Q: The target is nuclear transport factor 2 from Lasiosphaeria: MKPVGIDPEALELVKYYYEAFNSDRHALDILFRDDSTMSWEGNLWAGTAAITQMLVDLPFHALANEATSCTMQQTMHGGVVASAGNEAAEVLLQYAQTMVLAKDLRGYWYIQYQVVSFVDI

The starting minibinder is: LEGLSLEERVEYAEKLGSEAKELVKLLIEAIYKIGKAKGVDVNSPEFEEKARRNVIKHVRMLEKIKEYKENQ

Folding the sequences together gives this model.
Amino acid sequence: MKPVGIDPEALELVKYYYEAFNSDRHALDILFRDDSTMSWEGNLWAGTAAITQMLVDLPFHALANEATSCTMQQTMHGGVVASAGNEAAEVLLQYAQTMVLAKDLRGYWYIQYQVVSFVDI
Amino acid sequence: LEGLSLEERVEYAEKLGSEAKELVKLLIEAIYKIGKAKGVDVNSPEFEEKARRNVIKHVRMLEKIKEYKENQ
């Protein structure tokens, strides 16, 4: 239910993700936990350290400089699903990203898993 | 999976969980927004085939995550 019901803290997490991605990727580590996974173009990383280091090591600064469209939806189990893409027509490299957000044992939102794939259209 | 329509791929994703089904729906919306922003004819068979290819790639990655988590 996109128009209502999304926890504002989950919305802030997604905003923080893209802000830190574009400015200081080391700061992304707070969004991951031991059970977090990320798949990027068919490869898999698991856990805070591995995911954060992969994001820090990405050579693509082109991903960092365009506006990202984001659509979010709260699930019936209390989590949040999100999909984001780069909508700018001038971007040479388009991608689509999906995320499942969950609350940890202390009630804080984190990225439980995510997938990024390049869009060839 | 490769012979499935976009709608059939959404239903296939339900086998990975209700969250995956919702993610695939949102993914399709994002791909169409990207096509419109680039000025591509999103009603063309060519665009639909490219959209299907992108969706299947993403779904295969979701499958890998699910398999990984089940083997932990």

A: Nothing here is measured in a lab; the structures and the effect of every swap are computer predictions.

Q: What does p.Arg9Leu + p.Ala30Gln do to the binder?

A: Computed binding goes up, and this candidate becomes the parent. In the binder's second helix, Ala30 only grazes target Ser83, whereas the longer, polar Gln30 hydrogen-bonds to target Ser69 and rests on Ala84. Position 9, in the first helix, makes no lasting target contact with either side chain. This pair alone cannot show which swap matters.

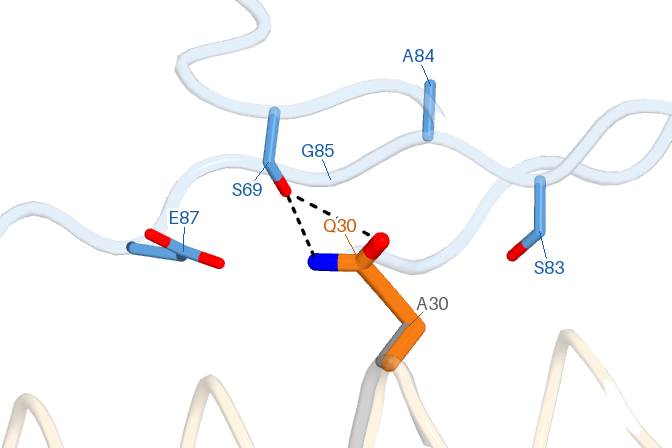
The p.Ala30Gln site, with the old side chain in gray, the new one in orange, and target residues including Ser69 and Ala84 in blue. The close-ups each come from a single predicted structure, whose polar contacts are dashed; a bond that most other predictions lack is treated as absent in the text.

Q: And reverting one of them, with p.Gln30Ala?

A: It is predicted to be neutral, so the parent keeps Gln30. The hydrogen bond to target Ser69 and the contact with Ala84 vanish at no evident cost. That points to Leu9 as the source of the earlier gain, though contacts don't explain how.

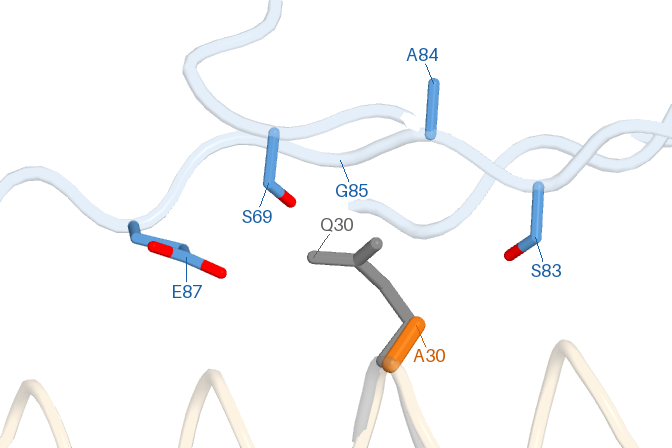
The p.Gln30Ala swap beside target Ser69, Ser83 and Ala84.

Q: What about p.Ala37Lys, further along the second helix?

A: The ranking is essentially unchanged, and Ala37 stays. Both side chains lean on target Glu87, but lysine forms no salt bridge despite its opposite charge.

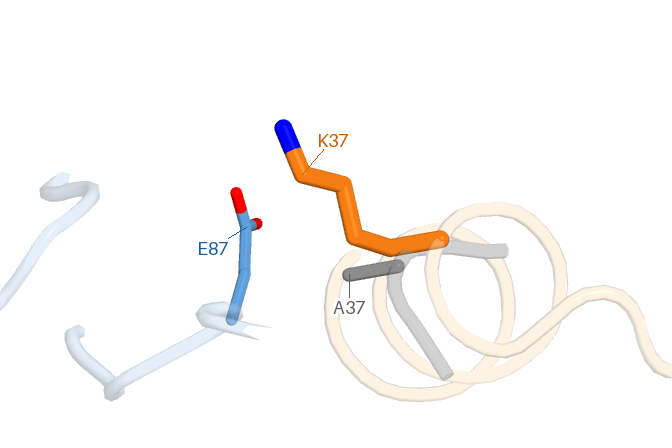
The p.Ala37Lys swap next to target Glu87.

Q: How does p.Lys38Arg fare?

A: It performs on a par with the parent in silico and is not kept. Lys38 touches target Ile121; arginine retains that contact and the positive charge, and also reaches Gln94, to no apparent benefit.

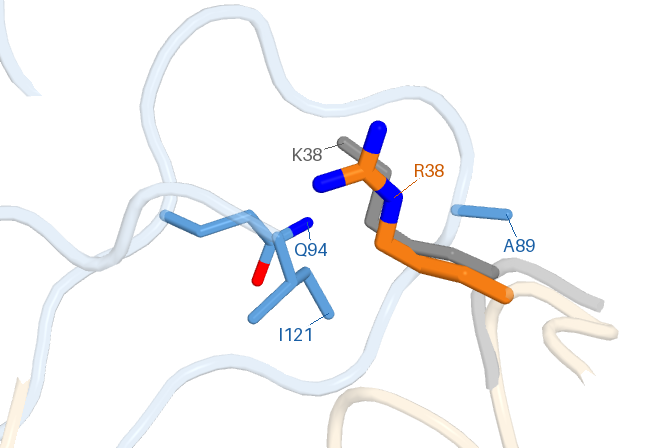
The p.Lys38Arg swap with target Gln94 and Ile121.

Q: What happens with p.Asn54Asp + p.Tyr68Asp, in the third helix?

A: The candidate ranks worse and is dropped. Like asparagine, Asp54 touches target Val119 and hydrogen-bonds to the backbone of Asp120. Tyr68, however, covers target Thr37, Leu44 and Ala46, while the short, charged Asp68 merely brushes Leu44. Losing the ring is a plausible cause, but so is putting a negative charge beside target Asp120.

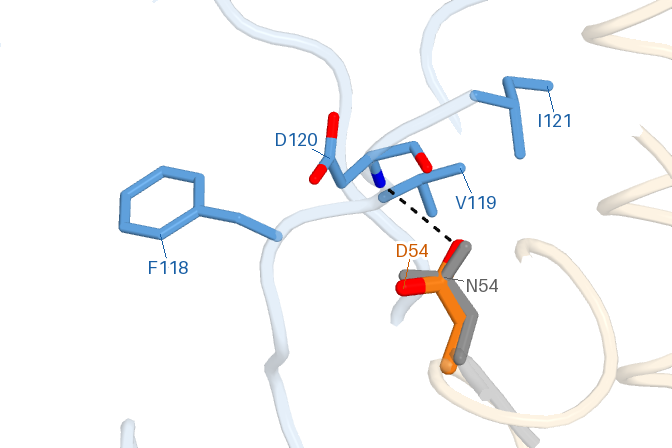
The p.Asn54Asp swap near target Val119 and Asp120.

Q: And p.Lys57Leu + p.His58Glu, in the same helix?

A: Computed binding falls sharply, so the parent stands. Leucine cannot reproduce Lys57's salt bridge to target Glu41 or its hydrogen bond to the Phe118 backbone. Glu58 preserves histidine's hydrogen bonds to target Thr98 and Ser117, but packs less, losing Ala96. The broken charge pair and a partly buried acid may both contribute.

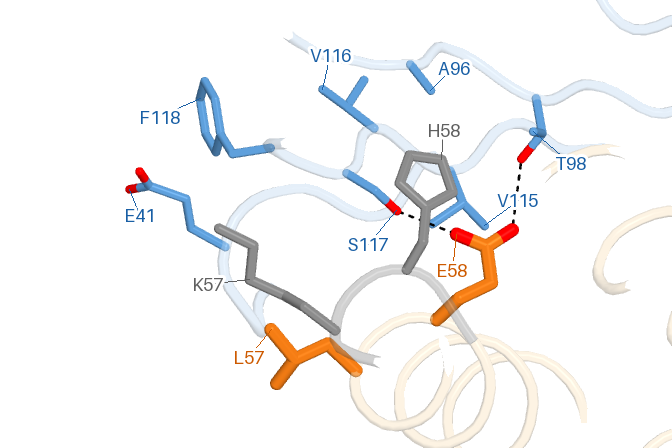
The p.Lys57Leu + p.His58Glu swaps with target Glu41, Thr98, Ser117 and Phe118.

Q: What comes of p.Leu23Ile + p.Ala37Tyr?

A: The pair is predicted to make little difference and is left behind. In the second helix, Ile23 keeps leucine's contacts with target Val81, Thr98 and Val100 but misses Tyr113. Tyr37 extends beyond target Glu87 to Ala88 and Ala89. Either both swaps are tolerated or their effects cancel.

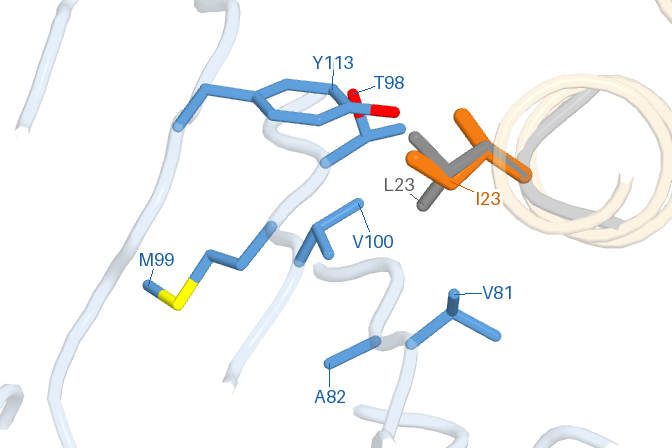
The p.Leu23Ile swap among target Val81, Thr98, Val100 and Tyr113.

Q: How about p.Leu23Met + p.Tyr68Glu?

A: This one underperforms in silico and is discarded. Met23 holds all of leucine's contacts and adds target Met99, whereas Glu68 keeps only target Leu44, losing Thr37 and Ala46. Both candidates with an acid at 68 rank lower, suggesting that this patch prefers a broad, uncharged ring, though neither tests that swap alone.

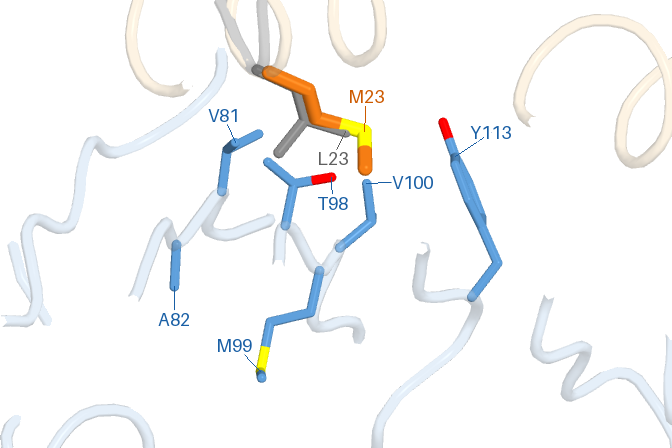
The p.Leu23Met swap with target Val81, Met99 and Val100.

Q: What is the effect of p.Leu26Asn + p.Ile34Leu, both in the second helix?

A: It is predicted to be strongly deleterious, and neither swap is kept. Leu26 lies across target Thr71, Val81, Ala82 and Ser83; asparagine gives up all but Ser83, while hydrogen-bonding to it and to Gln73. Leu34 trades target Ile121 for Glu87. The new polar bonds may be poor compensation for lost hydrophobic packing, but the two swaps are confounded here.

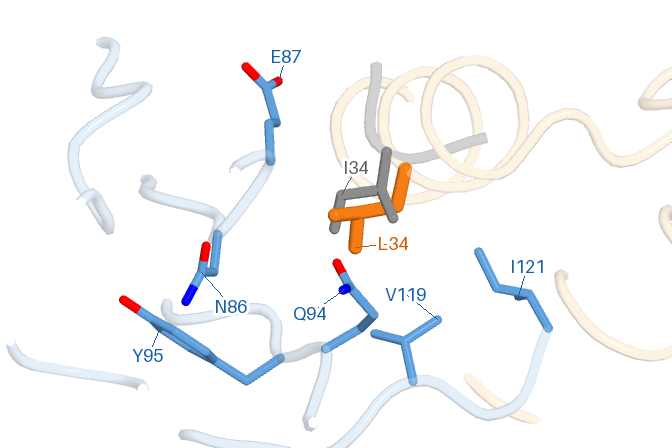
The p.Ile34Leu swap near target Glu87, Gln94 and Ile121.

Q: And p.Lys38Phe + p.Phe47Arg?

A: Computed binding goes down, leaving the parent in place. Phe38 adds target Ala89 and Gln94 to its Ile121 contact. In the third helix, Phe47 sits against that same Ile121, while Arg47 scarcely meets it. A charged side chain probably suits this hydrophobic partner less well, although either swap could be responsible.

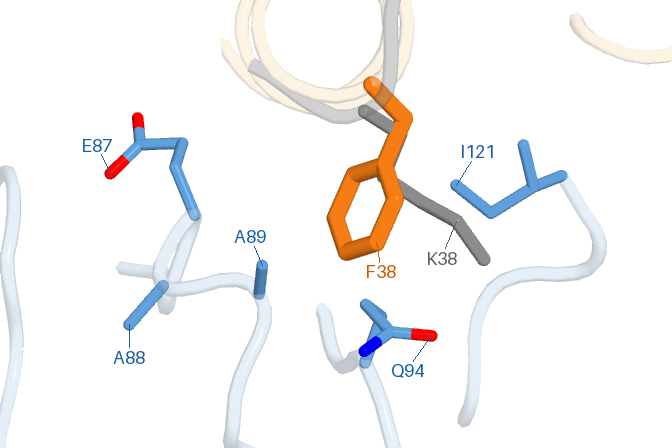
The p.Lys38Phe swap with target Ala89, Gln94 and Ile121.

Q: Where does p.Glu14Lys + p.Ser18Pro land?

A: It outperforms the parent in silico and replaces it. In the loop before the second helix, Ser18 hydrogen-bonds to target His77, whereas Pro18 packs against it and may stiffen the loop. Position 14, in the first helix, has no persistent target contact before or after, though its reversed charge could act indirectly. The credit cannot be divided.

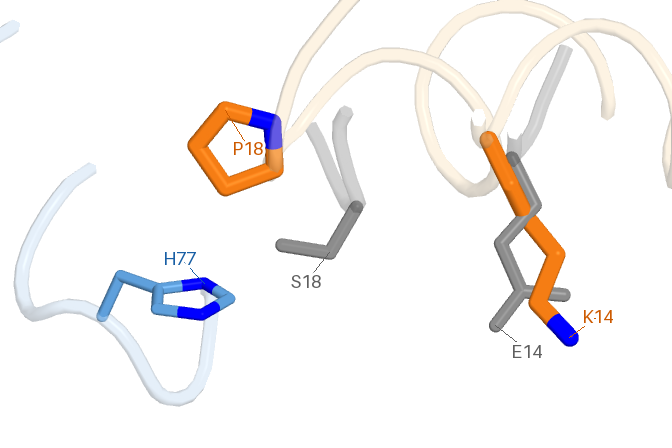
The p.Glu14Lys + p.Ser18Pro swaps, shown with target His77.

Q: What does p.Leu26Phe do?

A: It ranks worse, so Leu26 remains. The ring reaches target Gln73 but loses Ala82, and binder Glu19, Leu27 and Lys33 each lose a contact. Phenylalanine may be too bulky here. Together with the asparagine candidate, this suggests a site suited to a medium-sized aliphatic side chain.

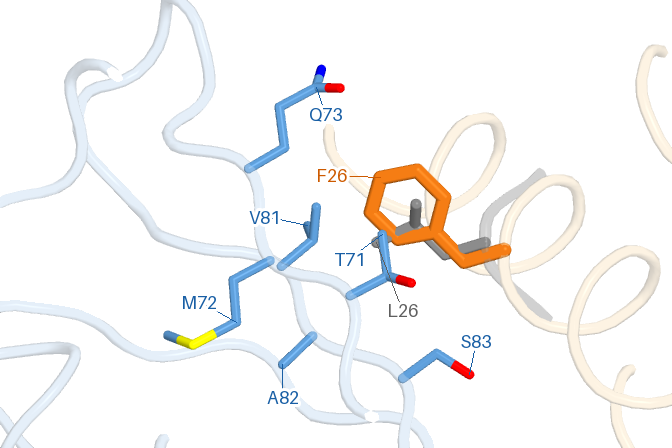
The p.Leu26Phe swap among target Thr71, Gln73, Val81 and Ser83.

Q: And p.Ile34Leu by itself?

A: Computed binding holds steady, and the parent retains isoleucine. Leucine leaves target Gln94 and Ile121 for Glu87, apparently harmlessly. That makes Asn26 the likelier cause of the earlier steep drop, although the parent has since changed.

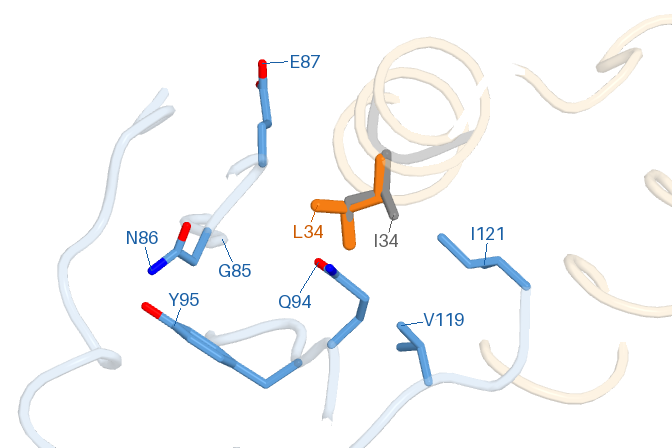
The lone p.Ile34Leu swap with target Glu87, Gln94 and Ile121.

Q: How does p.Leu23Gln + p.Gln30Asn compare?

A: The pair is predicted to be deleterious and is set aside. Gln23 still meets target Val81, Thr98 and Val100 and adds a hydrogen bond to Thr98. Asn30 hydrogen-bonds to target Ser69 and the Ala84 backbone, but loses Gly85. Since position 30 tolerates alanine, a polar amide between the target's two valines is the likelier, unproven, culprit.

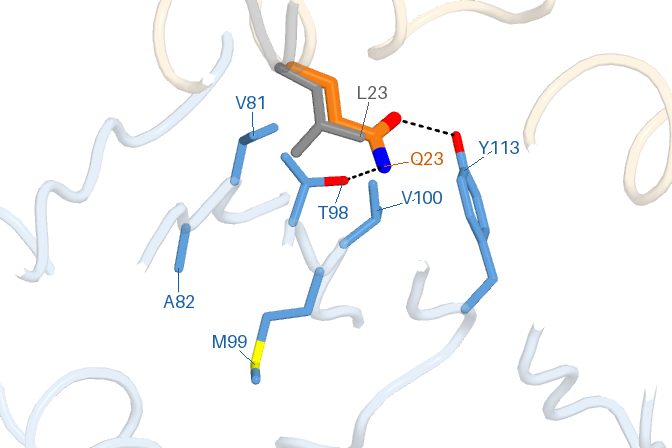
The p.Leu23Gln swap with target Val81, Thr98 and Val100.

Q: What about p.Lys57Arg?

A: It underperforms in silico, so lysine stays. Arginine keeps the hydrogen bond to the target's Phe118 backbone but loses the Glu41 salt bridge and the Ser117 contact. Leucine also lacks that bridge, so the site seems to need a positive charge placed as lysine places it.

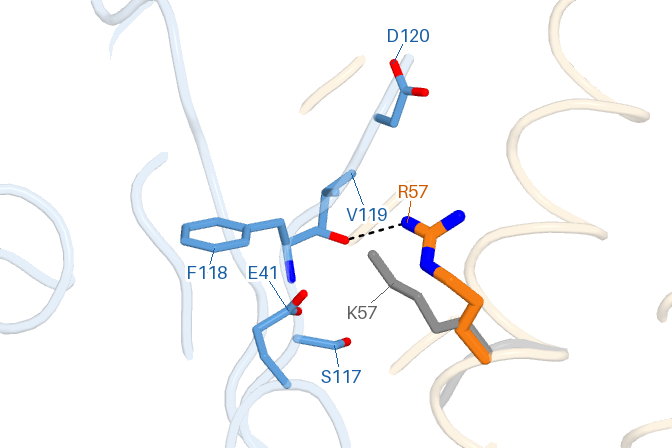
The p.Lys57Arg swap near target Glu41, Ser117 and Phe118.

Q: And p.Ile34Thr?

A: Computed binding drops, and the swap is rejected. Threonine touches target Ile121 but no longer Gln94. Leucine loses both without penalty, so the smaller size and greater polarity probably matter more than any particular contact.

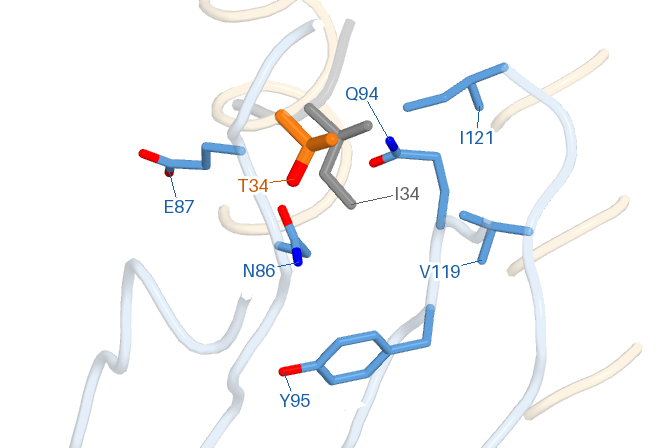
The p.Ile34Thr swap with target Gln94 and Ile121.

Q: What does p.Lys64Gln bring to the third helix?

A: It is predicted to be beneficial and is carried forward. Lys64 hydrogen-bonds to the backbone of target Gly42; glutamine keeps that bond and adds one to Ser39. Its neutral amide, able both to donate and to accept, seems a better match for these uncharged partners.

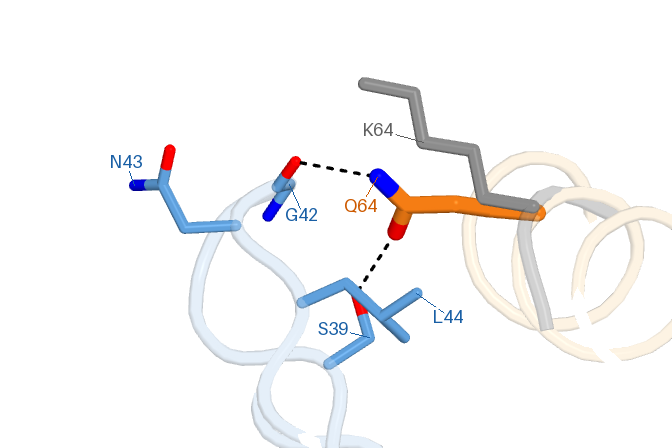
The p.Lys64Gln swap with target Ser39 and Gly42.

Q: Which design is best overall?

A: That last candidate, which ranks far better than the start and has a confidently predicted interface. It carries p.Arg9Leu + p.Glu14Lys + p.Ser18Pro + p.Ala30Gln + p.Lys64Gln: LEGLSLEELVEYAKKLGPEAKELVKLLIEQIYKIGKAKGVDVNSPEFEEKARRNVIKHVRMLEQIKEYKENQ

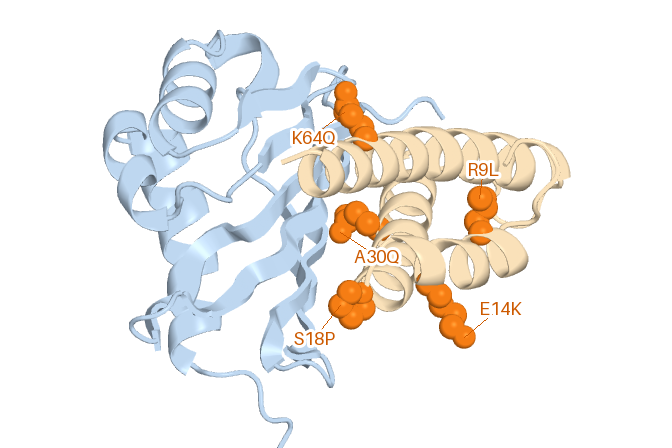
The final complex, with the target in pale blue, the binder in pale orange, and side chains that differ from the start as orange spheres.

Q: What does this target want from a binder?

A: The predictions favor two helices laid across its strands. The binder's second helix does best with aliphatic side chains: leucine or perhaps isoleucine at 23 against target Val81 and Val100, leucine at 26, and isoleucine or leucine at 34. On the third, they favor Lys57 paired with target Glu41 and Gln64 bonded to target Ser39 and Gly42. Evidence from paired swaps also supports keeping His58 and the rings of Phe47 and Tyr68. Binder Met61, Leu62 and Ile65 pack on the strands too, but are untested.

Positions 30, 37 and 38 look permissive, while Leu9 and the Lys14 and Pro18 pair appear helpful with little direct contact. The predictions argue against polar side chains at 23, 26 or 34, a bulky ring at 26, arginine at 57 and acids at 68. Extra hydrogen bonds do not appear to make up for lost hydrophobic fit.